Q: The target is a phage integrase from Pseudomonadota, possibly just one domain, with this sequence: MVFYTIEPRTPFMLSLAYDCALRREELCSVATGDIDPSRRLLTVRAETTKTKRGRVVPYSVVTGELYFLWLAERRQLNTSRGPLFLSYSCRNRTAPITRWTWSKIVRSLAMQAGLPQLSTHTFRHLCLTDLARADWDIHEIATFAGHQSIQSTLLYIHLSARDLTEKFNAGMASIHEHRLHNLKGDNTDGNEN
The starting minibinder is: MKKKYEELAIEKARELASKYSGYKAERAFLAYIFALSLVYLYGDDDDDEVEERIFSFFSLLNQ

Predicted complex (target, then binder):
């Protein structure tokens, strides 16, 4: 199997797609002006979305490190403002990466891992699933994802029954510990070792 | 160094992909992609810390 060579552009695109739950079209349309690196915020412009609604989403410290590595490489290709993710075509280094080129890269990586069913949408799905498991409420997830209707977000909330028991146990732990302490008597706090 | 780490990342990912399904298999894919990306950026260094960083995402799957 011929191993696909990962360009420096690829690790940043992967990390950004997961962190910000980006659709393929949104990721490939990111412009240099959409990133605020001091706050680690990405603006997803309305015209690049299915719903024609823009949003601002944060990204992780790791993605921020990858951003600066990509920016150093990007400067060697093209110093102008415009598409953040440039084509490596020798004819046109000012053109954005196409969504089809990106899909090919992701498919190649998925096939190498033995998971040929996975796609560019997998990163968005994983992020939204992880937010739901981190106890984000449905409206926060919908805003983050750019969902016009919370019905799309409900797919992720249905993970919740096992997670609800875990939330109860974790959230109520200090209350239950306090109740047990009071049942044991009034002279045991802080004086016992 | 890169080639050794690439082969190890692929082996780890395929092992987890065969063992898990659904969400955990998707997490294994994420870990593989991140590890492979770090191999191409840092995999030529002879630093033990680099190996740990490259494969740290696989450890997160076990938590």
């Amino acid at each position: 199997m011929v191993f696909y060579t990962i360009e420096p552009r690829t690790p940043f695109m992967l990390s950004l797609a997961y962190d910000c739950a980006l659709r393929r079209e949104e990721l490939c349309s990111v412009a240099t002006g959409d990133i605020d690196p001091s706050r680690r915020l990405l603006t997803v412009r309305a015209e690049t979305t299915k719903t024609k609604r823009g949003r601002v989403v944060p990204y992780s410290v790791v993605t921020g490190e990858l951003y600066f590595l990509w920016l150093a490489e990007r400067r060697q290709l093209n110093t102008s403002r415009g598409p953040l993710f440039l084509s490596y075509s020798c004819r046109n280094r000012t053109a954005p990466i196409t969504r089809w080129t990106w899909s090919k890269i992701v498919r190649s990586l998925a096939m190498q891992a033995g998971l040929p069913q996975l796609s560019t949408h997998t990163f968005r799905h994983l992020c939204l699933t992880d937010l739901a498991r981190a106890d984000w409420d449905i409206h926060e997830i919908a805003t983050f994802a750019g969902h016009q209707s919370i019905q799309s977000t409900l797919l992720y909330i249905h993970l919740s029954a096992r997670d609800l028991t875990e939330k109860f146990n974790a959230g109520m732990a200090s209350i239950h510990e306090h109740r047990l302490h009071n049942l044991k008597g009034d002279n045991t706090d802080g004086n016992e070792n | 160094m890169k080639k050794k780490y690439e082969e190890l990342a692929i082996e780890k990912a395929r092992e987890l992909a065969s063992k898990y399904s659904g969400y955990k298999a998707e997490r294994a894919f994420l870990a593989y992609i991140f590890a492979l990306s770090l191999v191409y950026l840092y995999g030529d260094d002879d630093d033990d810390e680099v190996e740990e960083r490259i494969f740290s995402f696989f450890s997160l799957l076990n938590q």
How does it sit?

A: Its second helix lays Phe29, Tyr32 and Ile33 against hydrophobic target residues, while Tyr23 and Arg27 reach the target's Asp130. Its first helix touches target Phe3 and the stretch from Gln112 to Leu115. All structures here are models, so every effect on binding is a prediction.

Q: What does p.Tyr32Gln do to the binder?

A: Tyr32 rests against target Leu109 and Ala113. The mutant ranks lower and has no reliable placement. Glutamine probably covers this nonpolar patch less well than a ring.

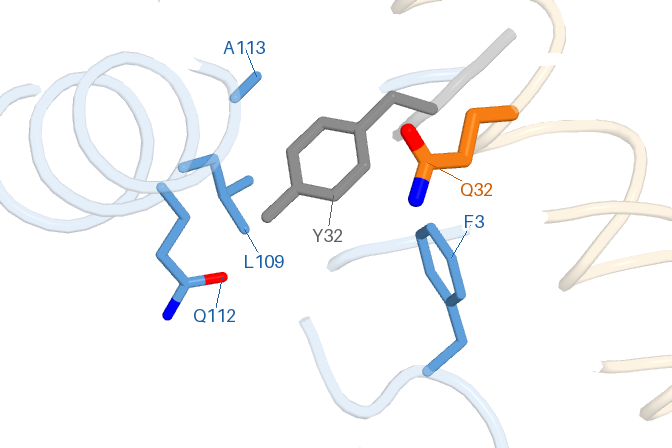
Close-up of p.Tyr32Gln near target Leu109 and Ala113, with the old side chain gray, the new one orange and target residues blue. Each close-up shows one of several predicted models, with close polar atoms joined by dashes; the text goes by what most predictions agree on, which may be fewer bonds.

Q: And p.Ser37Trp + p.Tyr40Phe?

A: Ser37 grazes target Pro11, and Tyr40 leans on target Ile6. The pair is predicted to impair binding, and the pose becomes uncertain. Tryptophan may be too bulky, but the two effects cannot be separated.

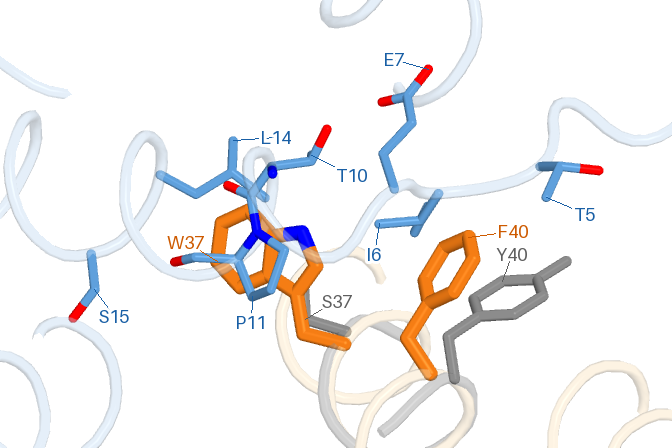
p.Ser37Trp + p.Tyr40Phe, overlaid on the earlier design's pose, near target Ile6 and Pro11.

Q: How about p.Leu36Arg?

A: Leu36 lightly touches target Ile6 and Leu109. With arginine, the design ranks worse and finds no dependable pose, perhaps because a charge is unwelcome between hydrophobic residues.

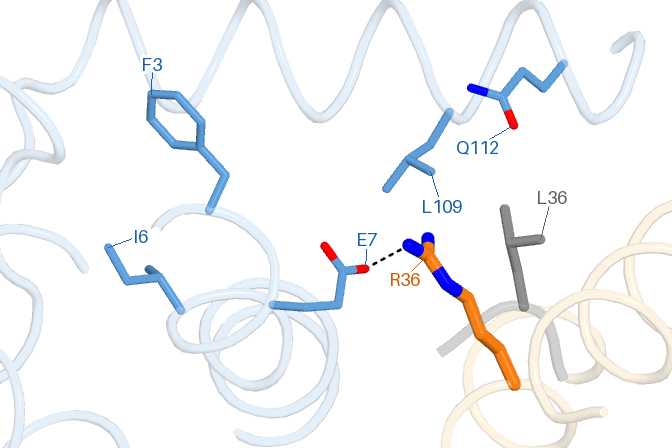
p.Leu36Arg near target Ile6 and Leu109.

Q: What happens with p.Tyr23His + p.Arg27Tyr?

A: Tyr23 lies against target Leu126, Thr129 and Arg133 and hydrogen-bonds to Asp130, with which the binder's Arg27 forms a salt bridge. Changing both is predicted to diminish binding. The placement is unclear, and either mutation could be responsible.

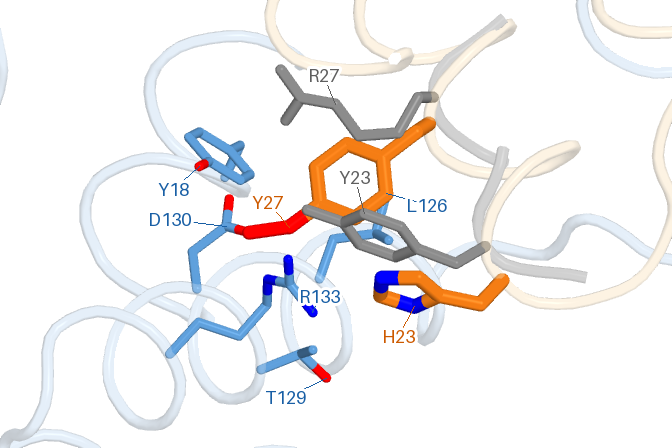
p.Tyr23His + p.Arg27Tyr near target Asp130 and Arg133.

Q: What about p.Ala13Ser?

A: Ala13, in the first helix, just brushes target Ala113. This mutant ranks higher and becomes the running best. Serine sits against Ala113 and hydrogen-bonds to its backbone, the likely source of the gain. Elsewhere, binder Arg14 reaches target Gly114, while binder Phe29 loses touch with target Leu109.

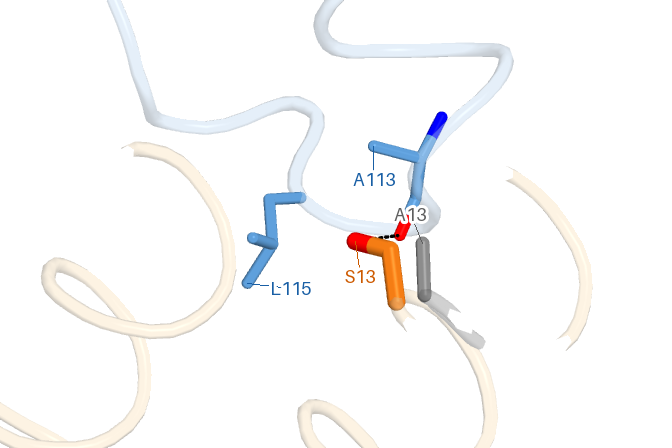
p.Ala13Ser beside target Ala113 and Leu115.

Q: How does p.Phe34Gln compare?

A: Phe34 contacts target Tyr18. The ranking hardly moves, so the running best stays. Glutamine keeps no lasting contact, suggesting that the ring contributes little.

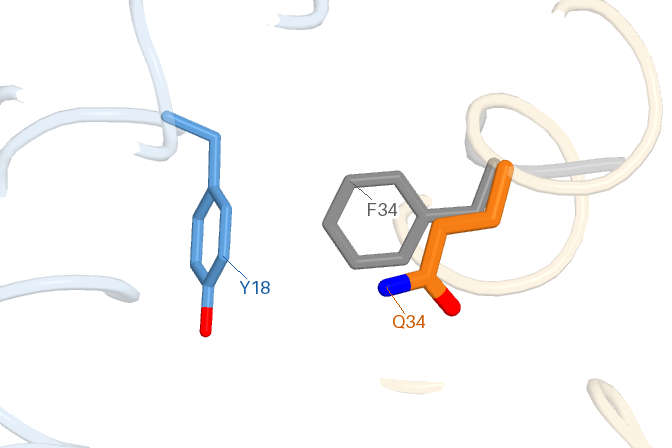
p.Phe34Gln beside target Tyr18.

Q: And p.Tyr23Glu?

A: In the running best, Tyr23 touches target Thr129 and Arg133 and hydrogen-bonds to Asp130 and Arg133. Glutamate is predicted to improve binding and is carried forward. It trades those contacts for a salt bridge with Arg133. That charge pairing seems worth more, even though binder Arg27 now lies near the similarly charged Arg133.

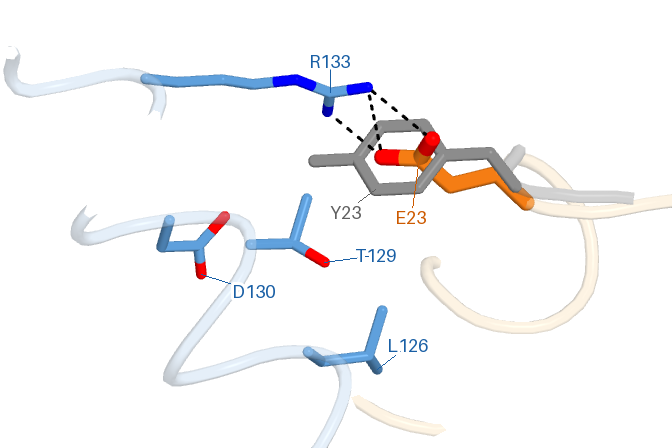
p.Tyr23Glu near target Thr129, Asp130 and Arg133.

Q: What does p.Ile33Trp do?

A: Ile33 nestles against target Leu14 and Phe123. The mutant ranks worse. Tryptophan touches the same residues, so the contacts do not explain the drop, though its bulk may fit poorly.

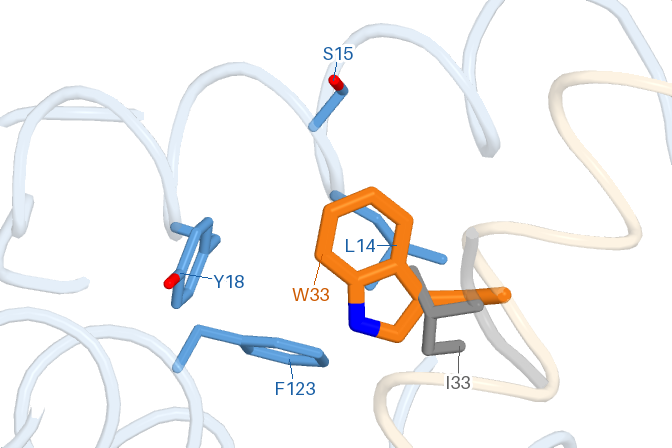
p.Ile33Trp near target Leu14 and Phe123.

Q: How does p.Phe29Met fare?

A: Phe29 sits among target Leu109, Ala110, Ala113, Leu115, Leu118 and Phe123. Methionine is predicted to diminish binding. It keeps the leucines but loses the alanines and Phe123, so the slimmer chain probably underfills the pocket.

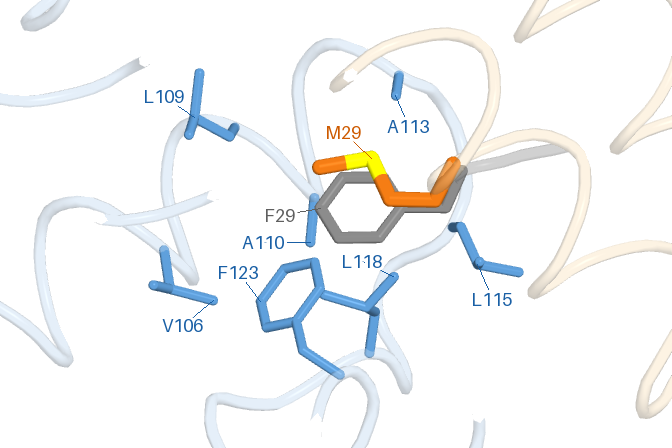
p.Phe29Met among target Leu109, Ala110, Ala113, Leu115, Leu118 and Phe123.

Q: What about p.Leu36Val + p.Leu41Tyr?

A: Leu36 meets target Ile6, and Leu41 meets target Glu65 and Leu66. This mutant ranks far lower, with no trustworthy pose. Valine is shorter and less suited to helices, and tyrosine is bulkier, so either could disturb the fit.

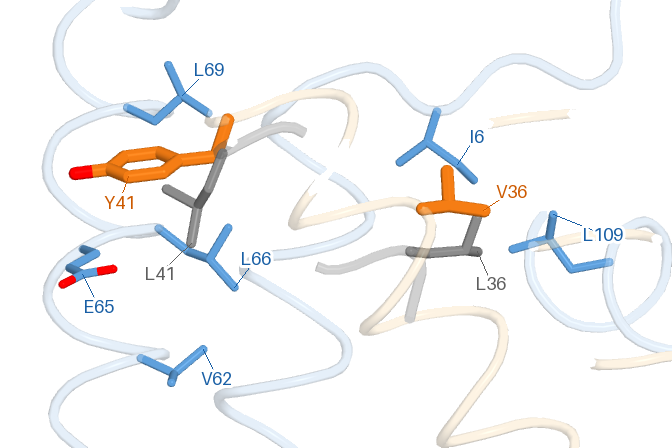
p.Leu36Val + p.Leu41Tyr near target Ile6, Glu65 and Leu66.

Q: And p.Lys3Glu + p.Tyr40Thr?

A: Lys3 has no persistent target contact. Tyr40 touches target Ile6, Glu7, Pro8, Pro11 and Leu69, hydrogen-bonding to the backbone of Ile6 and Glu7. Together the mutations are predicted to boost binding greatly, giving a new running best.

Glu3 lies against target Phe3 and Ile6, and Thr40 against target Pro8, Pro11 and Leu66. Binder Glu6 gains hydrogen bonds to the backbone of target Tyr4 and Thr5, while binder Glu6 and Leu36 both lose target Ile6. The target's N-terminal segment may settle better against the first helix, but neither mutation can be credited alone.

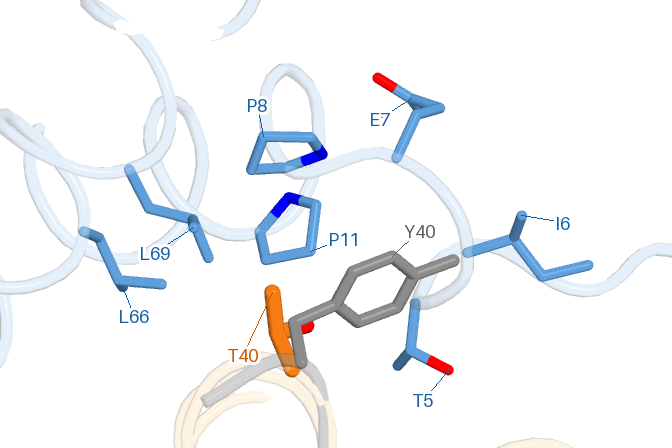
p.Tyr40Thr near target Pro8, Pro11 and Leu66.

Q: What happens with p.Ser37Ala?

A: Ser37 makes glancing contact with target Pro11, Ser15, Val62 and Leu66. The mutant ranks lower. Alanine loses Ser15, and the binder's first helix loses contacts with target Met1 and Gln112. The hydroxyl may help, but such light contacts offer no firm explanation.

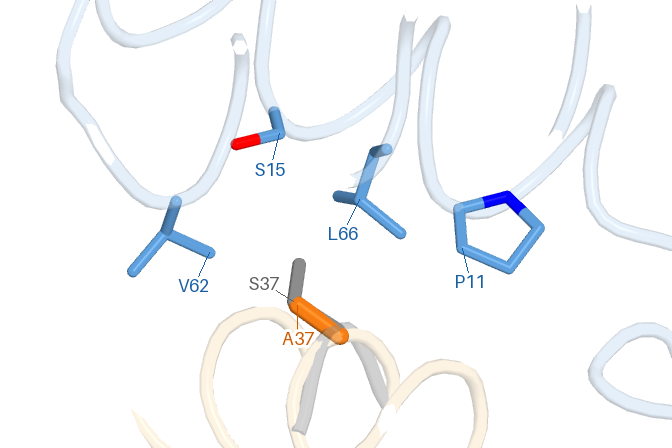
p.Ser37Ala near target Pro11, Ser15, Val62 and Leu66.

Q: How about p.Arg14Lys?

A: Arg14 hydrogen-bonds to the backbone of target Gln112 and touches Ala113 and Gly114. Predicted binding is essentially unchanged, and arginine stays. Lysine still touches Ala113 and forms a backbone-to-backbone hydrogen bond with it, which may compensate for the lost contacts.

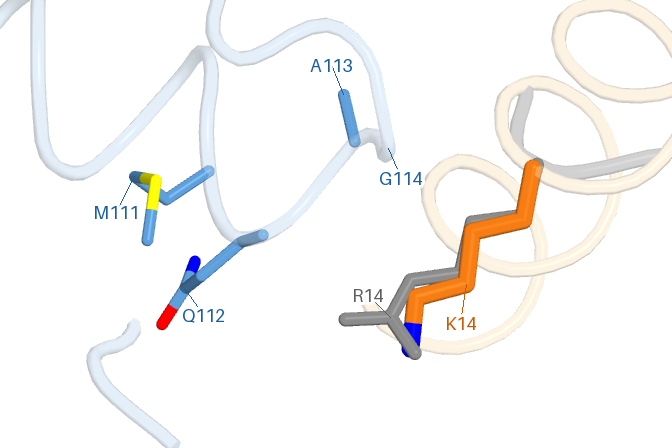
p.Arg14Lys near target Gln112, Ala113 and Gly114.

Q: What does p.Ala17Leu do?

A: Ala17 rests on target Leu115. Leucine is predicted to impair binding severely. It still touches Leu115, but the binder shifts: its second helix gains contacts, while its Glu3 and Glu6 lose target Phe3, and Glu3 also loses target Ile6. The larger side chain probably pries the first helix away.

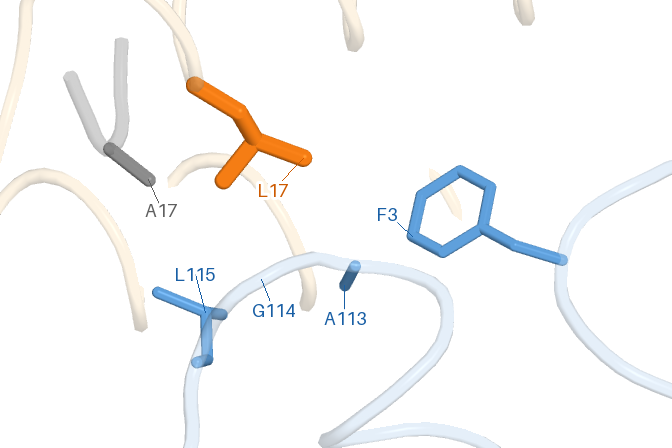
p.Ala17Leu near target Leu115 and Phe3.

Q: And p.Arg27Tyr by itself?

A: Arg27 pairs with target Asp130 but lies close to the positive Arg133. The mutant ranks about level, so the running best stands. Tyrosine touches target Leu126 and hydrogen-bonds to Asp130, perhaps offsetting the lost salt bridge. This casts suspicion on His23 in the earlier pair, although the rest of the binder has since changed.

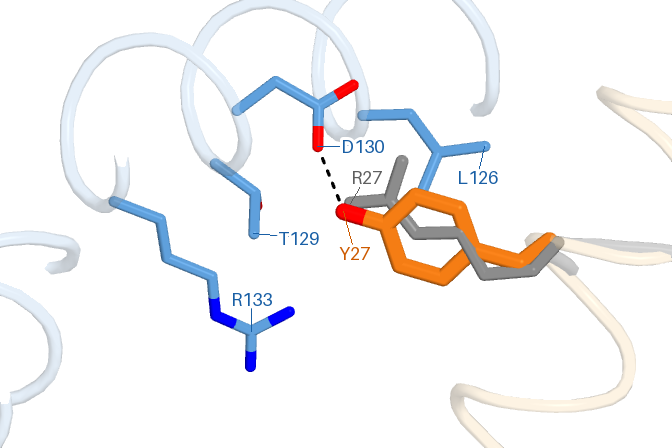
p.Arg27Tyr near target Leu126, Asp130 and Arg133.

Q: How does p.Thr40Tyr + p.Leu41Pro fare?

A: Thr40 contacts target Pro8, Pro11 and Leu66, and Leu41 contacts target Glu65 and Leu66. The mutant ranks far worse and cannot be placed with confidence. Proline likely disrupts the helix, though restoring tyrosine may also cost something.

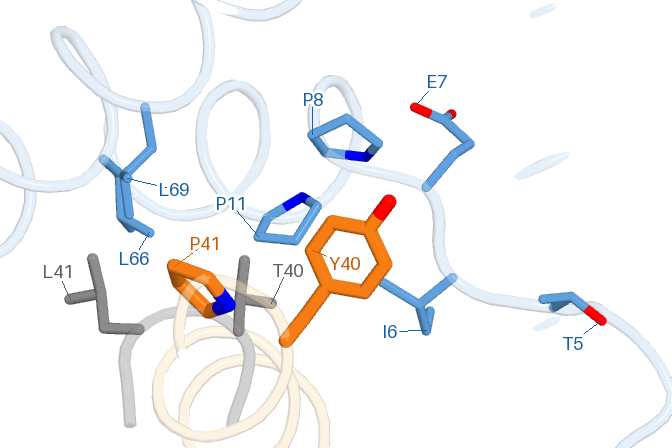
p.Thr40Tyr + p.Leu41Pro near target Pro8, Pro11, Glu65 and Leu66.

Q: Which design is best overall?

A: The one carrying p.Lys3Glu + p.Ala13Ser + p.Tyr23Glu + p.Tyr40Thr. It ranks far higher than the start, and its interface is modelled with confidence.
Its sequence is: MKEKYEELAIEKSRELASKYSGEKAERAFLAYIFALSLVTLYGDDDDDEVEERIFSFFSLLNQ

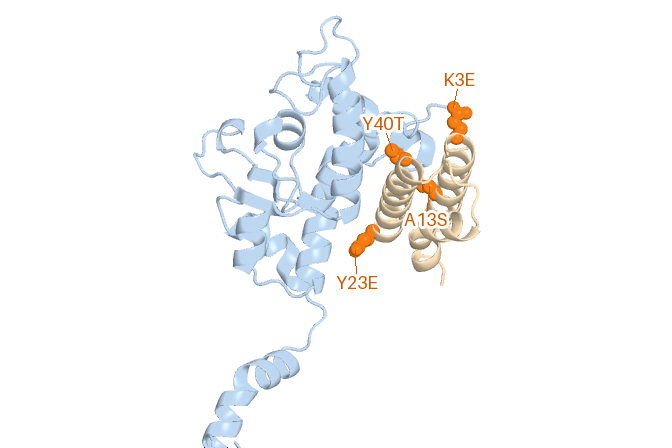
The final complex, with the target pale blue, the binder pale orange and side chains that differ from the start as orange spheres.

Q: What does this target want from a binder?

A: The predictions favor a closely fitted hydrophobic center on the second helix: Phe29 in the pocket lined by target Leu109, Leu115 and Phe123, flanked by Tyr32 and Ile33. On the first helix, they favor a small Ala17 against target Leu115 and a Ser13 hydroxyl for the backbone of target Ala113. At the edges, they favor an acidic Glu23 facing target Arg133, and Glu3 together with Thr40 near the target's N-terminal segment. Binder positions 14, 27 and 34 tolerate the replacements tried.

They argue against extra bulk at binder positions 17 and 33, methionine at 29, glutamine at 32, arginine at 36 and alanine at 37. Leu41 is best kept, though the evidence comes only from paired mutations.